The target was an ATPase family protein from Actinomycetes.

Target sequence: MELRYLSEPDEASMLRRRLDRGSAEPRVNQVVDAHDLLAMRESVEQVSVHDDVLHYVVSLANATRHHPQVAVGASPRAELDLVQLSRARALLLGRDYVIPEDVKALATPAMAHRITLRPEMWVRKIQGSDVIEELLRRVPVPRARGTAQ

Starting binder sequence: DESEEEVKKKLEKIREKAAKAIRKFDKAKAEGKLDEEKEKEFAKIGEKLAKEVFKVRKVSKEEADKIIDLLNSSGSPSKAFGNYLMVIVNFLPQ

All structures and binding effects described here were predicted by computation, and none was measured.

The Val89Glu variant was predicted to bind far less tightly than the starting design. Binder Val89 had rested against target Ala88 and Leu92, whereas the variant had no reliable docking arrangement. Burying a charge against nonpolar side chains was probably too costly. The substitution was dropped.

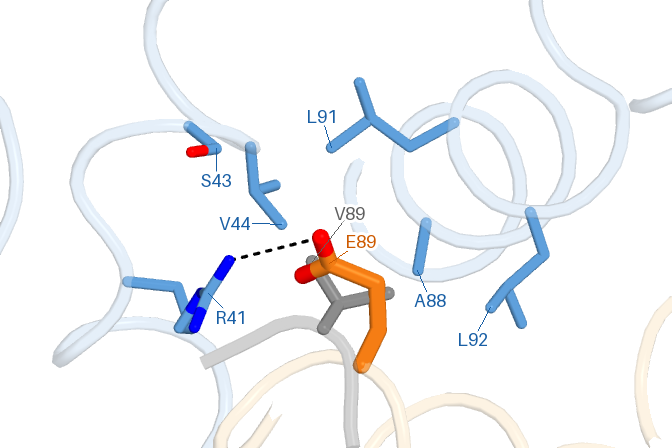
Val89Glu near target Ala88, Leu91 and Leu92, with the old side chain gray, the new one orange and target residues blue. Dashes in these pictures mark polar contacts in a single prediction; some don't hold up in repeat predictions, and the text doesn't count them.

When Ala19Met was applied to the starting design, binding was expected to weaken sharply. The small Ala19, in the binder's first helix, had touched target Leu93. With methionine no convincing complex emerged, suggesting that there was little room for a longer side chain. Alanine stayed.

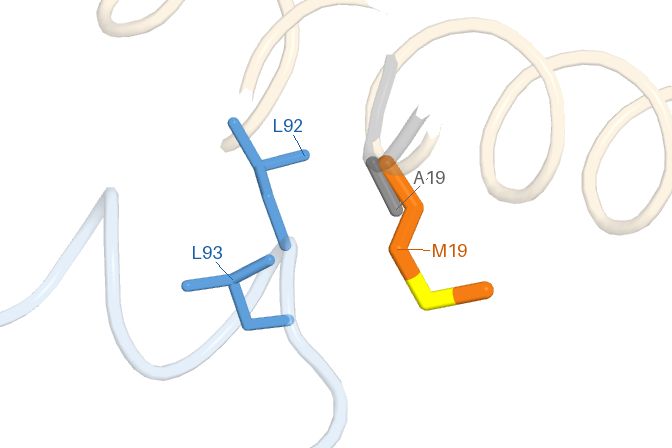
Ala19Met, overlaid on the earlier design's pose, beside target Leu92 and Leu93.

Predicted affinity improved with Lys29Arg and Leu92Tyr together. Binder Lys29 had only grazed the target, but arginine lay against target Ala105 and hydrogen-bonded to its backbone. Binder Leu92 had also been peripheral, while tyrosine bonded through its own backbone to target Ser43. Binder Asn90 gained a bond to the target's Met40 backbone. Neither substitution could yet be credited alone, and the pair became the best design so far.

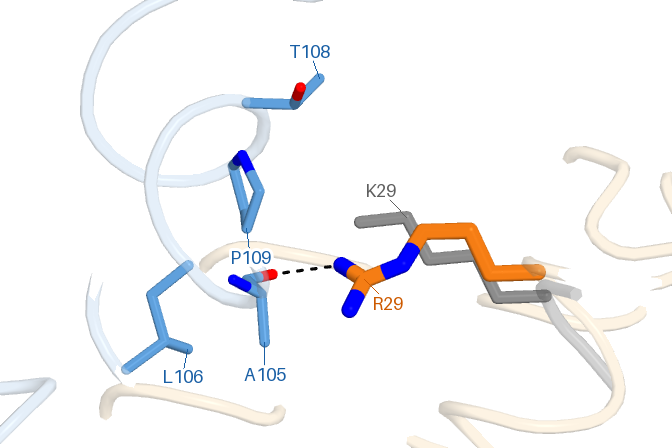
Lys29Arg beside target Ala105, Thr108 and Pro109.

The Ile22Val variant was predicted to bind much less tightly than the best design so far. Ile22, in the binder's first helix, had nestled against target Leu92 and Leu93. Valine is just one carbon smaller, yet no dependable complex formed, so this hydrophobic contact seemed to need a close fit. Isoleucine was retained.

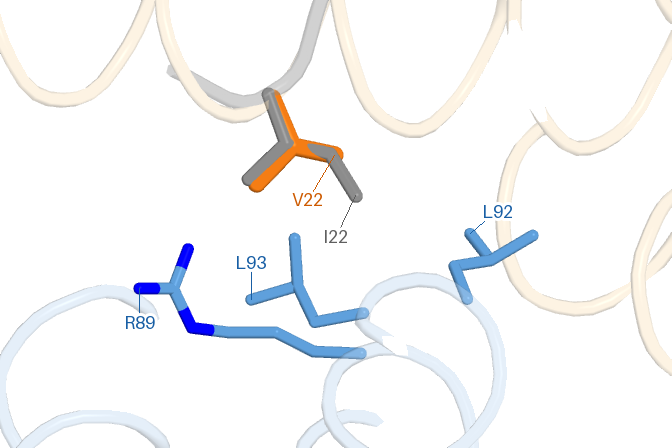
Ile22Val near target Arg89, Leu92 and Leu93.

With Arg15Gln, binding was expected to weaken greatly. Binder Arg15 had both leaned on target Leu92 and hydrogen-bonded to its backbone. Glutamine can donate hydrogen bonds too, but is shorter and uncharged, which may explain why the variant found no settled position. It was discarded.

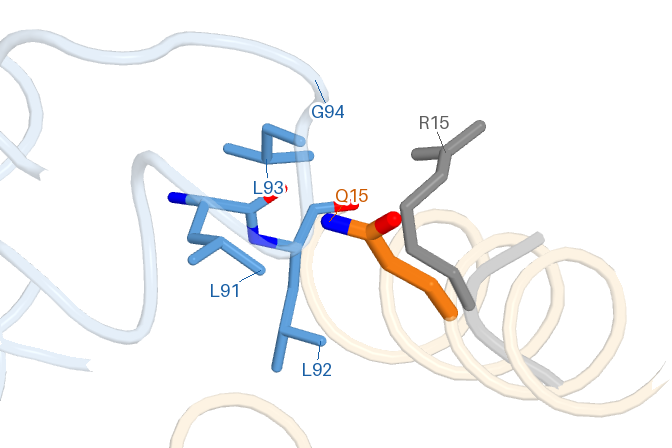
Arg15Gln, overlaid on the earlier pose, near target Leu92, Leu93 and Gly94.

Predicted affinity fell steeply for Met86Leu with Val89Phe, and both were dropped. In the binder's fourth helix, Met86 had contacted target Leu85 and Ala88, and Val89 target Ala88, Leu91 and Leu92. The variant could not be placed reliably. Both replacements were hydrophobic, so shape was the likelier problem, whether leucine's branching or phenylalanine's bulk.

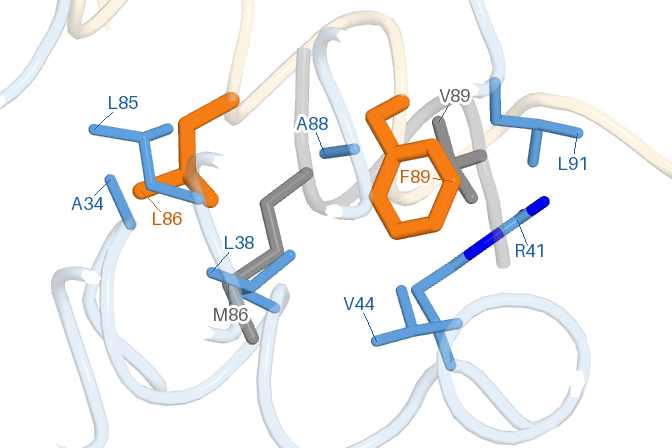
Met86Leu and Val89Phe near target Leu85, Ala88 and Leu91.

The Asn90Phe variant was predicted to bind far more weakly than the best design so far. Binder Asn90 had hydrogen-bonded to the backbone of target Met40 and Arg41. Phenylalanine gave no credible complex, perhaps because a large nonpolar ring fitted poorly against these polar backbone groups. Asparagine remained.

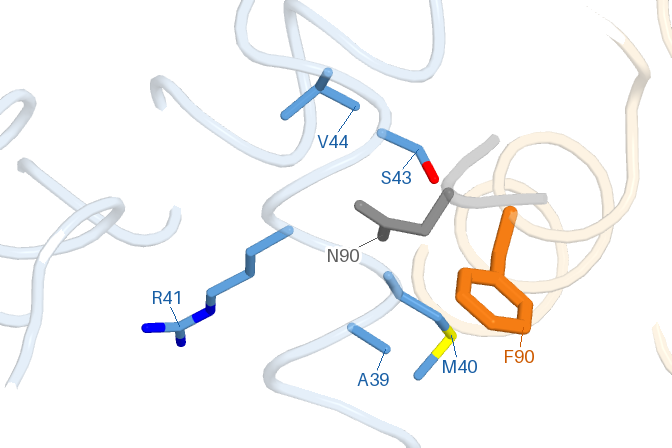
Asn90Phe beside target Met40, Arg41 and Ser43.

When Arg15Ser and Val89Ala were combined, binding was expected to weaken severely. Both shortened binder side chains that had touched target Leu92, and no trustworthy arrangement remained. Losing Arg15 had already been damaging, so it could have accounted for this result, leaving the effect of alanine unknown. The pair was rejected.

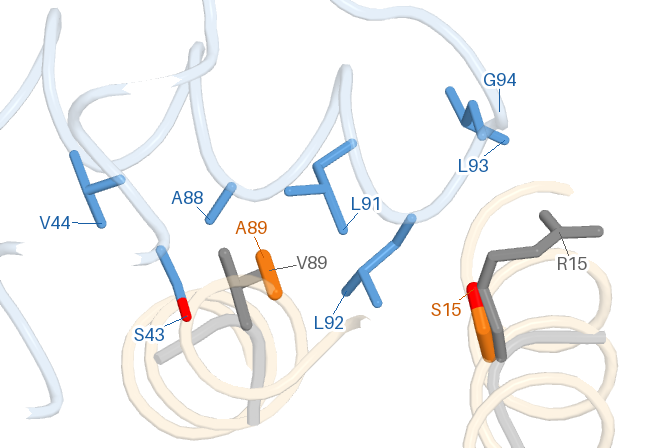
Arg15Ser and Val89Ala, overlaid on the earlier pose, near target Ala88, Leu91 and Leu92.

Computed affinity dropped sharply with Asp26Ser and Leu70Lys. Binder Asp26 had formed a salt bridge with target Arg89, and Leu70, in the third helix, had touched target Val31. The variant lacked a convincing docked structure. Either removing the charge pair or putting a charge at a nonpolar contact could have been responsible. Neither substitution was kept.

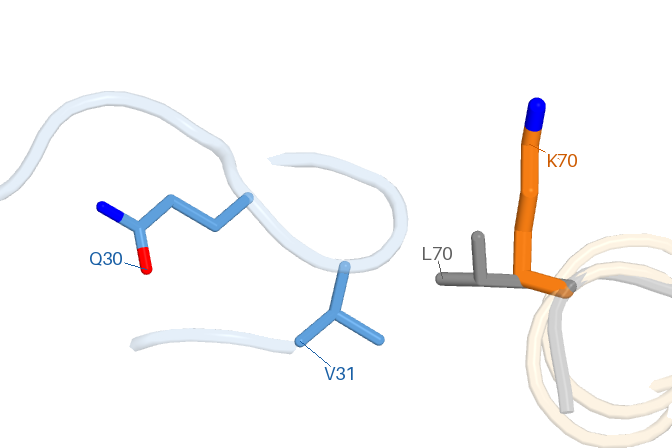
Leu70Lys, overlaid on the earlier pose, beside target Gln30 and Val31.

The variant carrying Ala19Tyr and Asn90Tyr was predicted to bind much less tightly than the best design so far. Large rings replaced the binder's compact contacts with target Leu93 and Met40, and no reliable complex resulted. Crowding was plausible at either site, since each had already responded badly to enlargement. Both were abandoned.

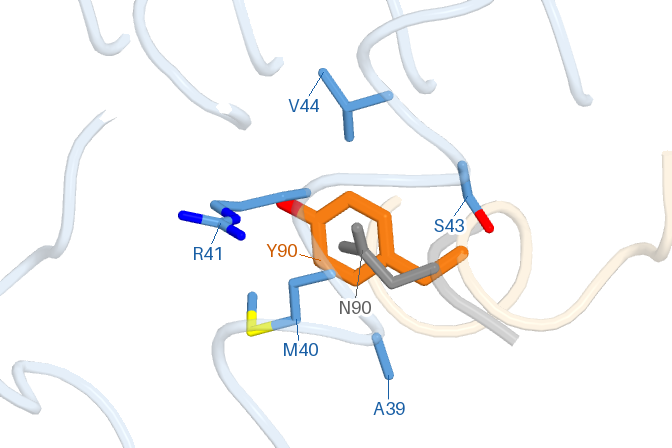
Asn90Tyr, overlaid on the earlier pose, near target Met40, Arg41 and Ser43.

With Asn83Leu and Val89Phe, binding was expected to weaken greatly. Binder Asn83 had no consistent target contact to lose, whereas Val89 sat against target Ala88, Leu91 and Leu92. Phenylalanine at 89 had again accompanied an uncertain complex, making its bulk the main suspect, although it was never tested alone. The pair was set aside.

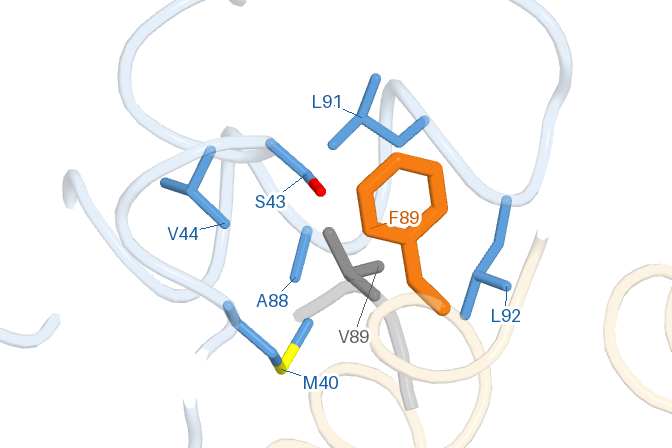
Val89Phe near target Ala88, Leu91 and Leu92.

Predicted affinity was essentially unaltered by the reversion Arg29Lys. Lysine merely brushed target Ala105 and Glu133, losing arginine's backbone hydrogen bond, and binder Asn90 lost its bond to target Arg41. This suggested that Leu92Tyr had supplied most of the earlier gain, though its contacts did not clearly explain why. The best design so far kept Arg29.

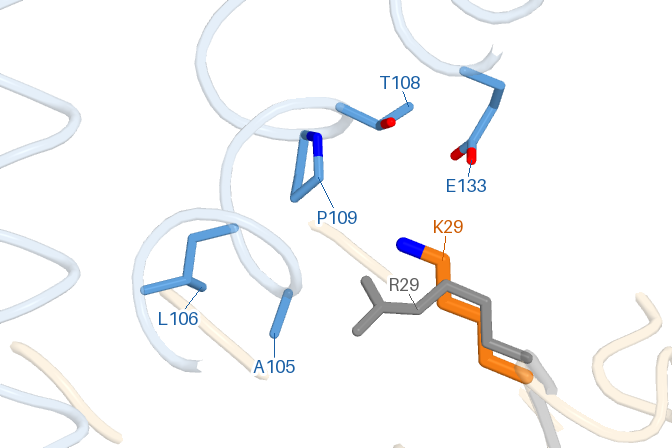
Arg29Lys near target Ala105, Pro109 and Glu133.

The variant with Ile22Phe and Gln94Met was predicted to bind far less tightly than the best design so far, and was discarded. The binder's terminal Gln94 had scarcely reached target Gln46, while Ile22 had fitted against target Leu92 and Leu93. No dependable complex emerged. The ring at 22 was the likelier cause, given that position's sensitivity to shape.

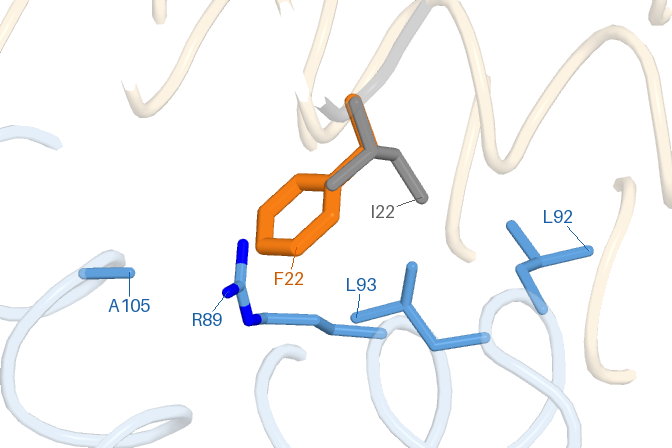
Ile22Phe, overlaid on the earlier pose, near target Arg89, Leu92 and Leu93.

When Val89Ala and Pro93Ser were applied, binding was expected to strengthen. Binder Ala89 still touched target Ala88 and Leu92, but no longer Leu91 or Ser43. Ser93 met target Ser43, where proline had made no lasting contact. Binder Asn90 exchanged its bonds to the target's Met40 and Arg41 backbone for packing against Arg41. A smaller side chain and the removal of a rigid proline may have let the fourth helix settle differently, but their contributions could not be separated. Both entered the best design so far.

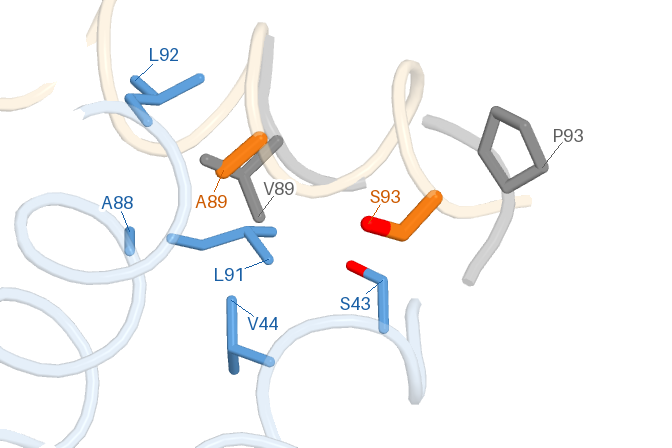
Val89Ala and Pro93Ser near target Ser43, Ala88 and Leu92.

Predicted affinity was badly compromised by Ile22Gln with Asn90Glu. Binder Ile22 had contacted target Arg89, Leu92 and Leu93, and Asn90 had touched target Arg41 and hydrogen-bonded to Ser43. The variant had no credible bound arrangement. A polar amide against leucines or a longer, charged residue at 90 could each have been at fault. Neither was carried forward.

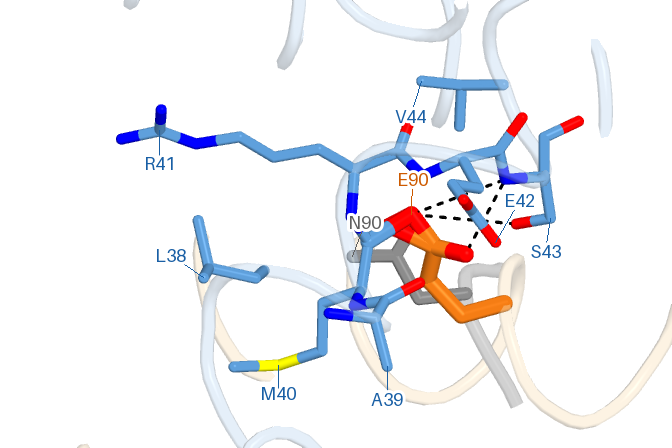
Asn90Glu near target Arg41, Glu42 and Ser43.

The Gly82Leu variant was predicted to bind more tightly than the best design so far, and replaced it. Glycine, in the binder's fourth helix, had hardly reached target Leu85. Leucine contacted target Leu85, Leu106, Pro109 and Ala110, apparently filling a vacant hydrophobic patch, and it also suits a helix better. Binder Phe25 now touched target Pro109, and Arg29 formed a salt bridge with target Glu133. These gains seemed to outweigh the lost contacts of binder Met86, Asn90 and Ser93 with target Leu38, Arg41 and Ser43, respectively.

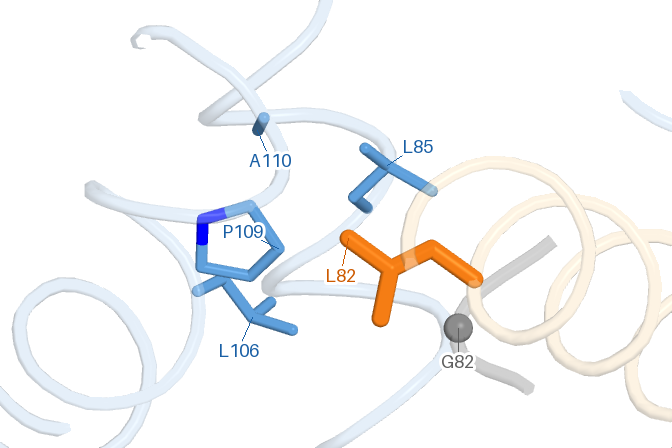
Gly82Leu beside target Leu85, Leu106, Pro109 and Ala110.

With Arg29Lys and Asn90Ser, binding was expected to remain about the same. Binder Lys29 kept the hydrogen bond to the target's Ala105 backbone but lost the Glu133 salt bridge. Ser90 gave up asparagine's bonds to target Met40 and Ser43 and only skimmed Leu38. Binder Ile22 and Phe25 also lost contact with target Arg89 and Pro109, respectively. The lost interactions therefore appeared dispensable, but the pair offered no advantage and was not adopted.

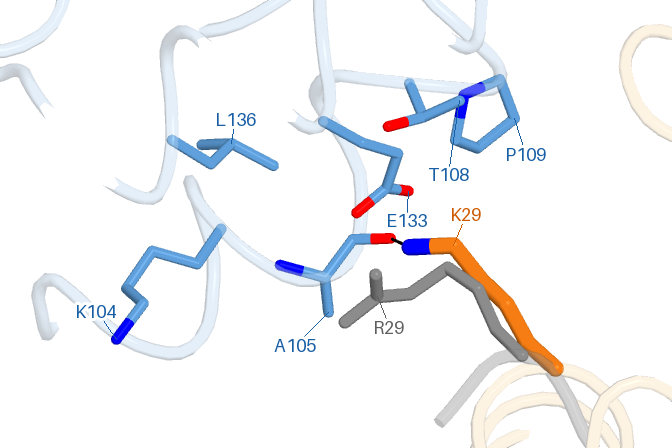
Arg29Lys near target Ala105, Pro109 and Glu133.

The best design overall carried Lys29Arg, Gly82Leu, Val89Ala, Leu92Tyr and Pro93Ser. It had a confidently modelled interface and was predicted to bind far more tightly than the starting design.

Final binder sequence: DESEEEVKKKLEKIREKAAKAIRKFDKARAEGKLDEEKEKEFAKIGEKLAKEVFKVRKVSKEEADKIIDLLNSSGSPSKAFLNYLMVIANFYSQ

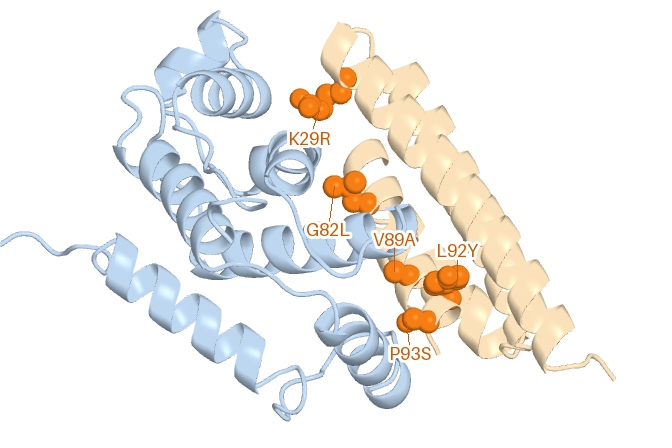
The whole final complex, with the target pale blue, the binder pale orange and side chains that differ from the start as orange spheres.

The predictions favored close hydrophobic contact with the target helix spanning Leu85 to Leu93. On the binder's first helix, this meant isoleucine at 22, a small residue at 19 and arginine at 15 to reach the target's Leu92 backbone. On the fourth helix, they favored leucine at 82 against target Leu85, Leu106, Pro109 and Ala110, and a small nonpolar residue at 89. Binder Met86 and the Asp26 salt bridge to target Arg89 seemed worth preserving, though neither was changed alone. Tyr92 and Ser93 accompanied gains for less clear reasons.

Binder position 29 accepted arginine or lysine, and position 90 a compact polar residue, either asparagine or serine. The predictions argued against a negative charge at 89, larger residues at 19, shortening Arg15 or Ile22 and an aromatic ring at 90, and probably against rings at 22 and 89 as well.